The starting design was a nanobody (VHH) that sat with all three CDR loops against a bacterial RelE/ParE family toxin from a type II toxin-antitoxin system. Every structure and outcome described here comes from computation, and no affinity was measured.

Target sequence: MIGIQWRTKALRQLKKIADQGQREKIFAAVDELRSFPDCRNVKKLKGRDQYRLRVGKWRVIFTKSLEILYIEEVKRRDEHTN

Starting nanobody: QVQLQESGGGLVQAGGSLRLSCTASGRTSDIATMGWFRQAPGKEREFVATVIIVVGRTDYADSVKGRFTISRDNAKNTVYLQMNSLKPEDTAVYYCAAGRGNYLDRVSEVDYWGQGTQVTVSS

Structure prediction before any mutation:
Amino acid sequence: MIGIQWRTKALRQLKKIADQGQREKIFAAVDELRSFPDCRNVKKLKGRDQYRLRVGKWRVIFTKSLEILYIEEVKRRDEHTN
Amino acid sequence: QVQLQESGGGLVQAGGSLRLSCTASGRTSDIATMGWFRQAPGKEREFVATVIIVVGRTDYADSVKGRFTISRDNAKNTVYLQMNSLKPEDTAVYYCAAGRGNYLDRVSEVDYWGQGTQVTVSS
């Protein structure tokens, strides 16, 4: 079974999201990654050893090492800066 | 490094109530989940209750559901275990636990342990 471990940066980013409903949705979507690689809304980032999980307007960046997914970042997509 | 400090243990009669507290200090931003385990004499350490710090979702062992309530105060980096309708079978050392993952219902998932606080329920 795939384990999930949050990096400090990602937890800080999640905590900054003021809306509890959005934090819940992100956390639940990350929990579903236990089925990796059989997961929806996941894309491997070309040229990198990273994956992106889309949750609404949020993106979760994660990596895999052995049987653990490390949650690296939680970012909001800003169309003007990206 | 995270340090966990429990308080609130003691002796209580069956049917009574007790509230445990656990305060985290140090690099508390590393913690995703906190909870409680317990160990009775001669038994393995077992899961009691857990709370996901950033979202507040809770889970409980079947043996304590409806009697115990875990809660959090994120401003104080503290979790509480309200234990009601206590039974002699609840007698154990209660350990605060913390982890970096989504789950904290197995000993193998715990990254940080407290020192433990004794709870004794007399018949």

Numbering runs sequentially along each chain, not by an antibody scheme. In the binder's CDR1, Ser29 and Asp30 hydrogen-bonded to target Arg12 and Thr8, while Ala32 rested on Leu11. CDR2 laid Ile52, Val54 and Val55 against a helical surface that included target Leu14 and Phe27. In CDR3, Arg100 and Asn102 bonded to Trp6 on a target strand, and Tyr103 reached target Asp31 and Arg34. This design was the first incumbent, the running best against which each variant was compared. Substitutions always refer to the binder.

The first variant was V54W+R100E+N102L. Val54 had touched target Leu14, Lys15 and Phe27, Arg100 had paired backbone to backbone with Trp6, and Asn102 had hydrogen-bonded to Trp6 and Asp31. The modelled interaction got much weaker, and the binder could not be placed reliably. Leucine cannot make asparagine's side-chain hydrogen bonds, but the bulky tryptophan or the charge reversal could also have been responsible.

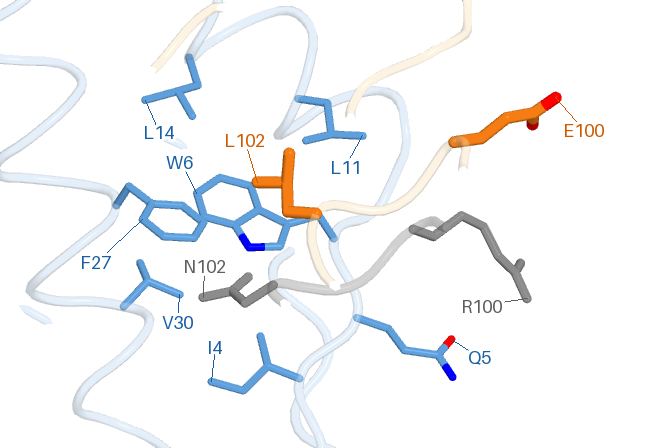
N102L and R100E near target Ile4, Trp6 and Phe27, with old side chains gray, new ones orange and target residues blue. Only one of the repeated predictions is pictured each time, with dashes for its possible hydrogen bonds; a bond that most other predictions lack is treated as absent in the text.

D30S+V54Y+N102V replaced the same valine and asparagine, along with the aspartate that bonded to target Thr8. It was predicted to diminish binding and gave no trustworthy pose. Tyrosine may have fitted poorly at 54, and valine offered no polar group at 102.

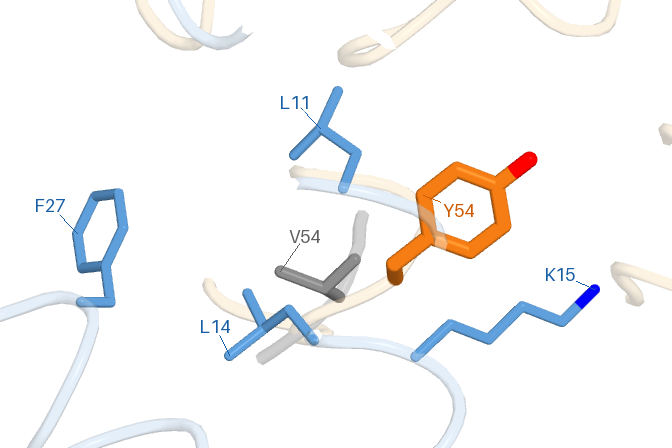
V54Y beside target Leu11, Leu14, Lys15 and Phe27.

V55K+Y103W altered the valine lying against target Arg23, Glu24 and Phe27, and the tyrosine bonded to Asp31 and Arg34. The modelled interaction weakened, with the binder's position uncertain. Lysine would have brought positive charge near Arg23, though also near the favorable Glu24, and tryptophan lacks tyrosine's hydroxyl. Neither effect was isolated.

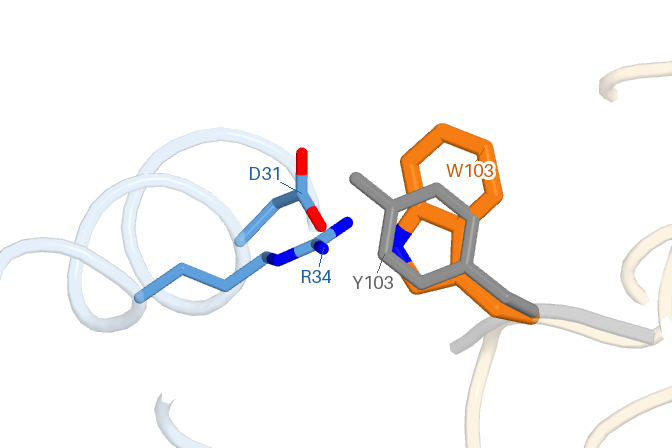
Y103W laid onto the earlier design's pose, with target Asp31 and Arg34.

R100V+G101Y changed the backbone partner of target Trp6 and the adjacent glycine, which grazed Ile4 and Gln5. Predicted binding fell sharply, and no dependable arrangement emerged. Glycine permits backbone angles and close approaches that other residues resist, so a ring there may have disturbed the pairing with the strand.

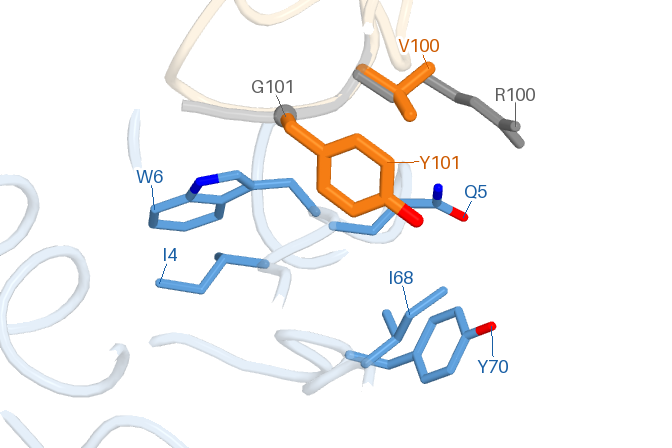
G101Y and R100V laid onto the earlier design's pose, near target Ile4, Gln5 and Trp6.

D30S+N102T shortened the side chains that bonded to target Thr8 and to Trp6 and Asp31, respectively. This pair was predicted to diminish binding and left the pose unresolved. Threonine is polar, but it may have been too short to bridge both of asparagine's partners.

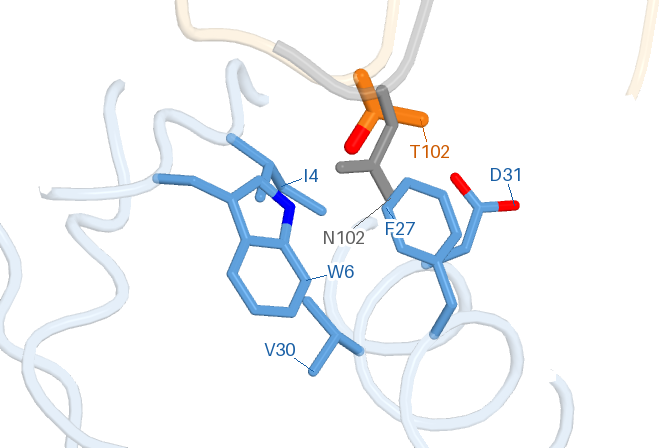
N102T among target Ile4, Trp6, Phe27 and Asp31.

In I31L+N102Y+L104G, that asparagine changed together with Ile31, which brushed target Leu11 and Lys15, and Leu104, which had no lasting contact. The modelled interaction was essentially unchanged. Tyr102 lay against target Phe27 and Asp31 and made a backbone hydrogen bond with Arg34. Binder Tyr103 lost its hydrogen bonds, while Glu109 gained a salt bridge to Arg34 and Arg106 came near that like charge. CDR3 seemed to have traded one set of contacts for a comparable one, and the starting design remained the incumbent.

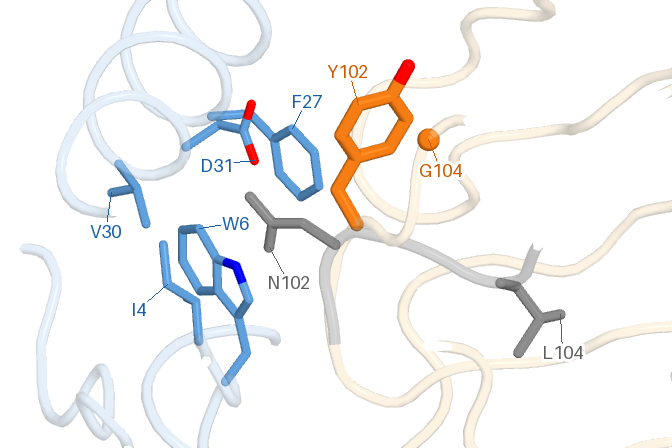
N102Y and L104G, shown with target Trp6, Phe27 and Asp31.

D30S+V54L replaced the aspartate bonded to target Thr8 and the valine resting on Leu14, Lys15 and Phe27. It was predicted to boost binding greatly and became the incumbent. Ser30 only skimmed Thr8 and Leu11. Leu54 kept the backbone hydrogen bond with target Arg23 and lay against Leu11, Leu14 and Lys15. Its longer aliphatic side chain, reaching Leu11 in place of Phe27, was the likelier source of the gain, although the substitutions were not separated.

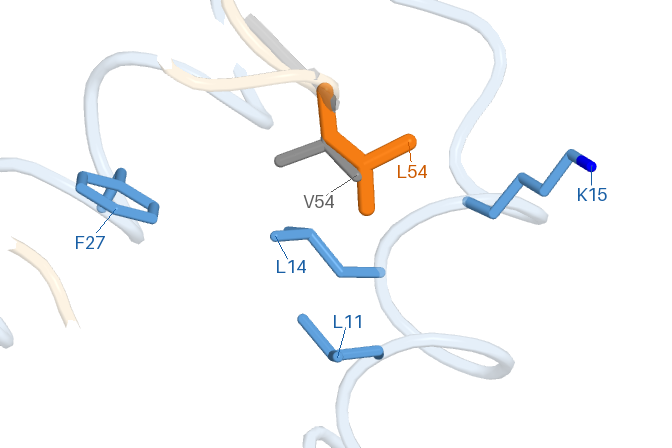
V54L with target Leu11, Leu14, Lys15 and Phe27.

S30D+L54V+N102T undid both substitutions, giving up that leucine's contacts, and also replaced the asparagine bonded to target Trp6 and Asp31. The modelled interaction became far weaker, without a credible pose. Surrendering the previous gain could account for much of this, so the threonine's share was unclear.

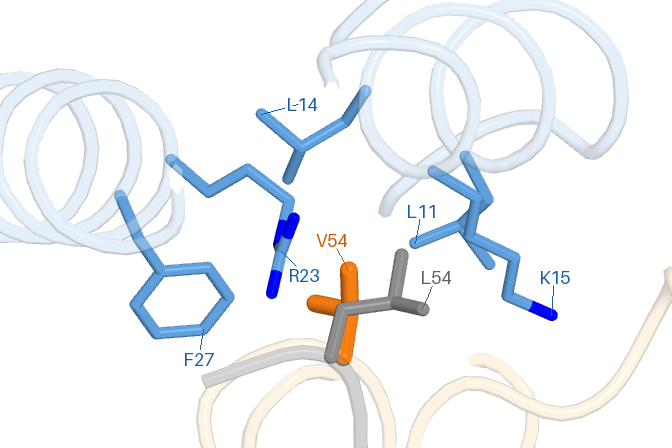
L54V near target Leu11, Leu14, Lys15, Arg23 and Phe27.

I52V+Y103L trimmed the isoleucine on target Phe27 and replaced the tyrosine bonded to Asp31 and Arg34. The pair was predicted to boost binding and was carried forward. Val52 still touched Phe27, and Leu103 lay along Arg34 without hydrogen bonds. These contacts did not explain the gain, but they suggested that the tyrosine's polar bonds were dispensable.

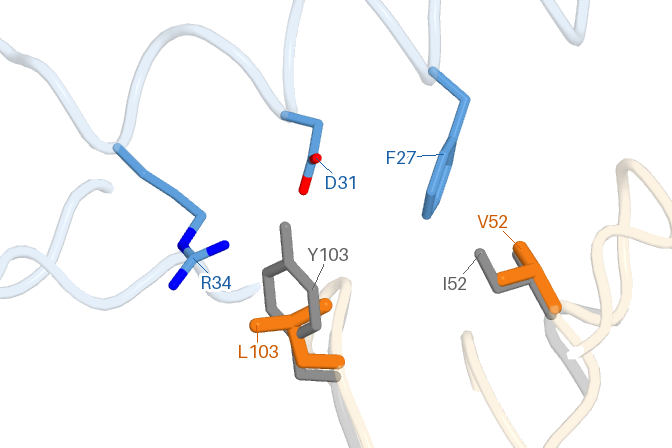
Y103L and I52V beside target Phe27, Asp31 and Arg34.

S29T+V52I added a methyl group to each of two residues: the serine, now only in light contact with target Thr8, Leu11 and Arg12, and the valine on Phe27. The modelled interaction got weaker. Both positions kept the same partners, leaving the cause obscure, though valine had now accompanied the better result in both comparisons with isoleucine.

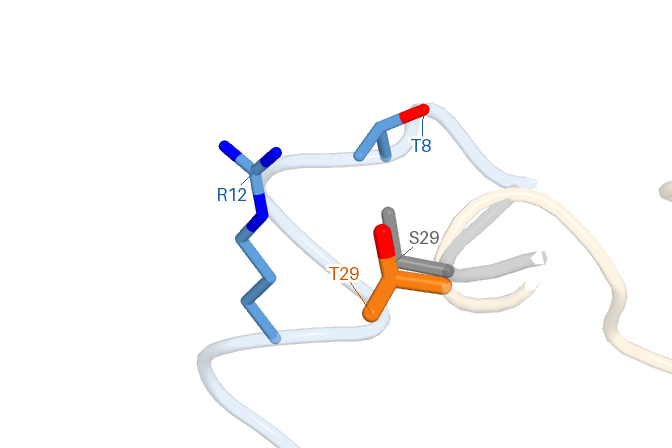
S29T next to target Thr8 and Arg12.

V52F changed only the valine on target Phe27. The modelled interaction got stronger, making this the incumbent. Phe52 reached target Trp6 and Leu14 as well as Phe27, while binder Leu103 loosened from Arg34. Here the credit belonged to one substitution, probably because a flat, nonpolar ring could span hydrophobic surface that neither valine nor isoleucine had reached.

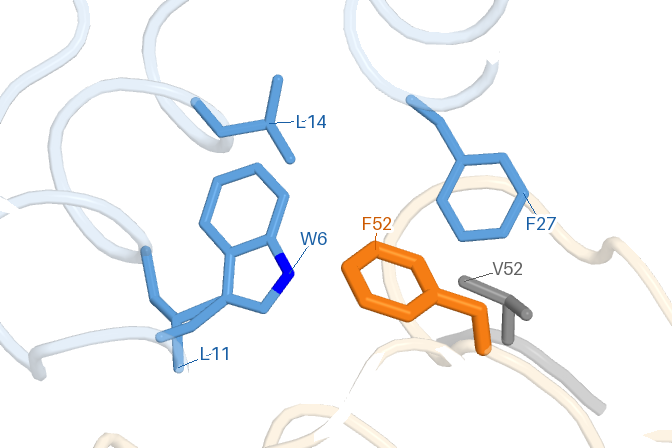
V52F among target Trp6, Leu11, Leu14 and Phe27.

L54V+N102S+S108E shortened the leucine on target Leu11, Leu14 and Lys15 and the asparagine bonded to Trp6 and Asp31. It also changed Ser108, which had no steady partner. The combination was predicted to diminish binding. Val54 lost Leu11 and the backbone bond with Arg23, although binder Phe52 picked up Leu11. Ser102 kept the bond to Trp6 but not to Asp31, and Glu108 found no partner. Both shortened side chains plausibly fell short of useful contacts.

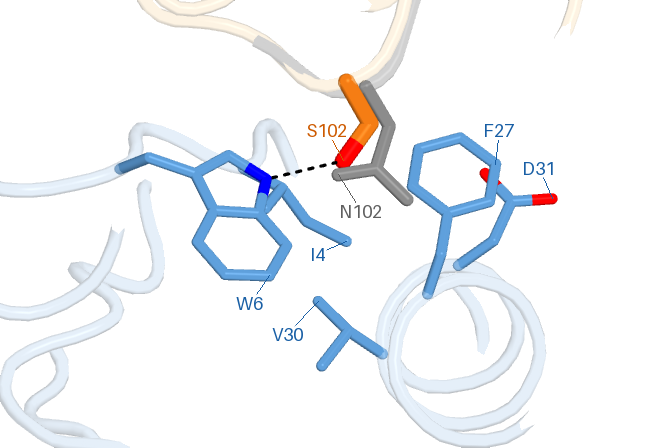
N102S with target Ile4, Trp6, Phe27 and Asp31.

S30Q+A32L enlarged the serine skimming target Thr8 and Leu11 and the alanine seated against Trp6 and Leu11. Predicted binding dropped steeply, and the binder had no reliable placement. With alanine's methyl group already touching the target, leucine may have had no room, though glutamine could have contributed.

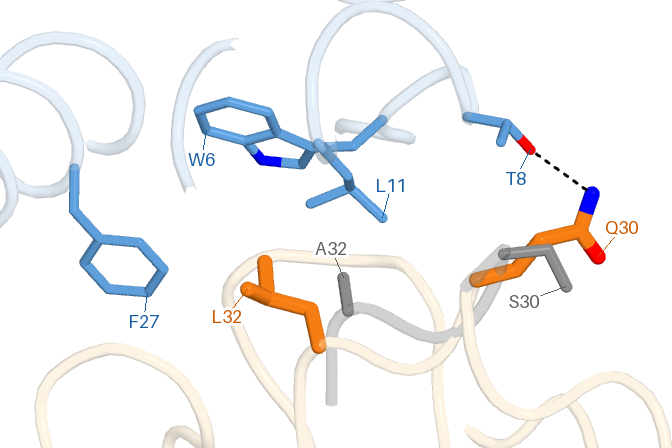
A32L and S30Q near target Trp6, Thr8 and Leu11.

L54F+V55L enlarged the leucine on target Leu11, Leu14 and Lys15 and the valine on Arg23, Glu24 and Phe27. The modelled interaction got much weaker. Leu55 retained those neighbors, but Phe54 lost Leu14 and the backbone bond with Arg23. Together with the tryptophan and tyrosine variants, this suggested that rings fitted position 54 poorly, although none was tried alone.

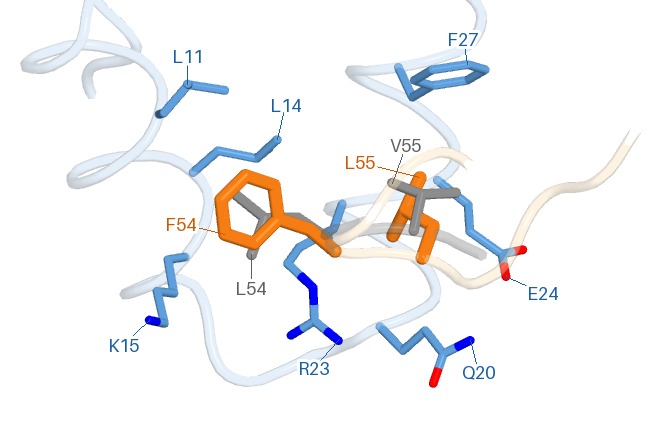
V55L and L54F beside target Leu11, Leu14, Lys15, Arg23, Glu24 and Phe27.

S29D+I53L+L103Y changed the serine that brushed target Thr8 and Leu11, an isoleucine with no stable contact, and the leucine that grazed Arg34. It was predicted to boost binding and took over as the incumbent. Asp29 formed a salt bridge with target Arg12, although binder Arg27 also came close to that positive charge. Tyr103 now lay against Phe27 and Asp31, and Leu53 made no steady contact. The charge pairing and the added ring contact were both reasonable explanations.

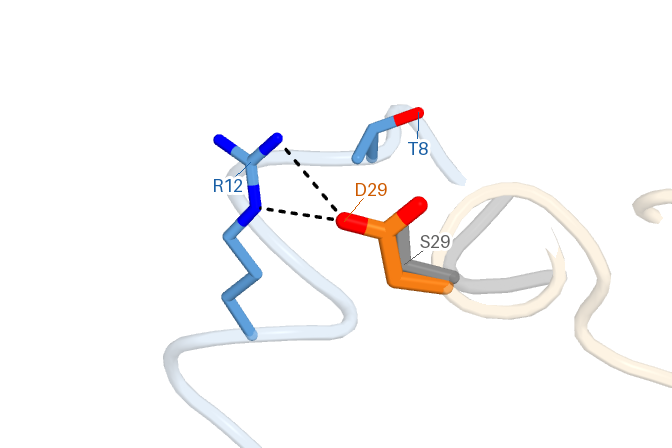
S29D with target Thr8 and Arg12.

F52A+Y103F removed the ring spanning target Trp6, Leu14 and Phe27, and the hydroxyl of the tyrosine on Phe27 and Asp31. Predicted binding held about level, and the incumbent stayed. Ala52 touched only Phe27, and Phe103 rested on Asp31 and Arg34. Binder Arg57 gained a salt bridge to Asp31, and Asn102 bonded to the backbone of Phe27. These new polar contacts may have offset the lost hydrophobic ones.

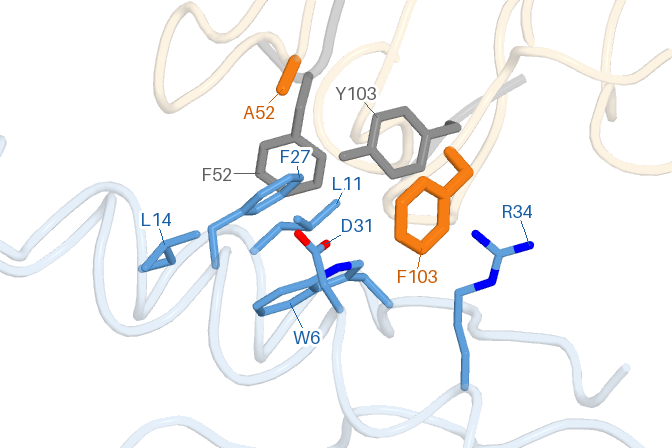
F52A and Y103F with target Trp6, Leu14, Phe27, Asp31 and Arg34.

F52N replaced that same ring on target Trp6, Leu14 and Phe27 with an amide. The modelled interaction became far weaker. Asn52 touched only Phe27. Binder Leu54 shifted onto Trp6 and Phe27, losing Lys15 and its backbone bond with Arg23. Binder Ala32 left Trp6, while Tyr103 gained a hydrogen bond to Asp31. Since alanine had been tolerated, albeit alongside Y103F, the likely problem was a polar group in a hydrophobic site more than lost bulk.

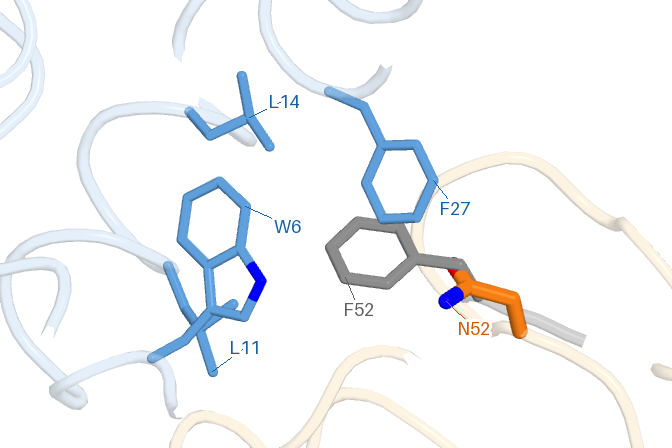
F52N among target Trp6, Leu11, Leu14 and Phe27.

The best design overall differed from the start by S29D+D30S+I52F+I53L+V54L. Its predicted binding was far stronger, and its interface was modelled with confidence.

Final nanobody: QVQLQESGGGLVQAGGSLRLSCTASGRTDSIATMGWFRQAPGKEREFVATVFLLVGRTDYADSVKGRFTISRDNAKNTVYLQMNSLKPEDTAVYYCAAGRGNYLDRVSEVDYWGQGTQVTVSS

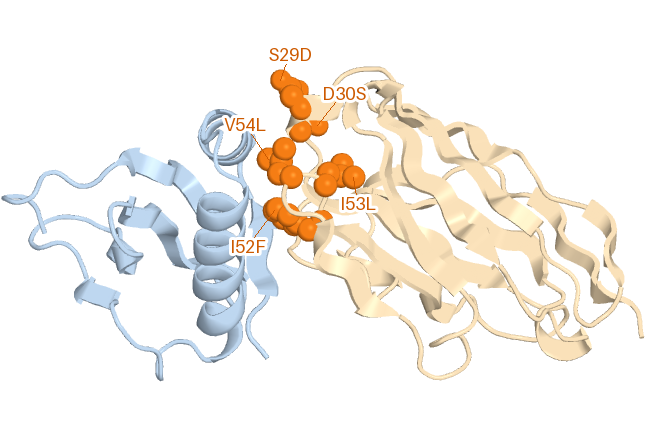
The whole final complex, with the target pale blue, the binder pale orange and side chains that differ from the start as orange spheres.

Above all, the predictions favored nonpolar coverage of target Trp6, Leu11, Leu14 and Phe27. The binder supplied it with phenylalanine at 52, leucine at 54, a small alanine at 32 and valine at 55. Position 52 had the clearest evidence, from single substitutions: an aromatic ring was favored and a polar amide strongly disfavored.

Around that core, the predictions favored keeping Arg100 and Gly101, where the loop paired with the backbone of target Trp6, and an asparagine at 102 that could reach both Trp6 and Asp31. Tyrosine at 102 was tolerated with a different set of CDR3 contacts. Aspartate at 29 suited target Arg12, serine sufficed at 30, and position 103 accepted leucine, phenylalanine or tyrosine. The choices to avoid, inferred from combined substitutions and so less certain, were rings at 54, added bulk at 32 or 101, lysine or leucine at 55, and aliphatic or shorter side chains at 102.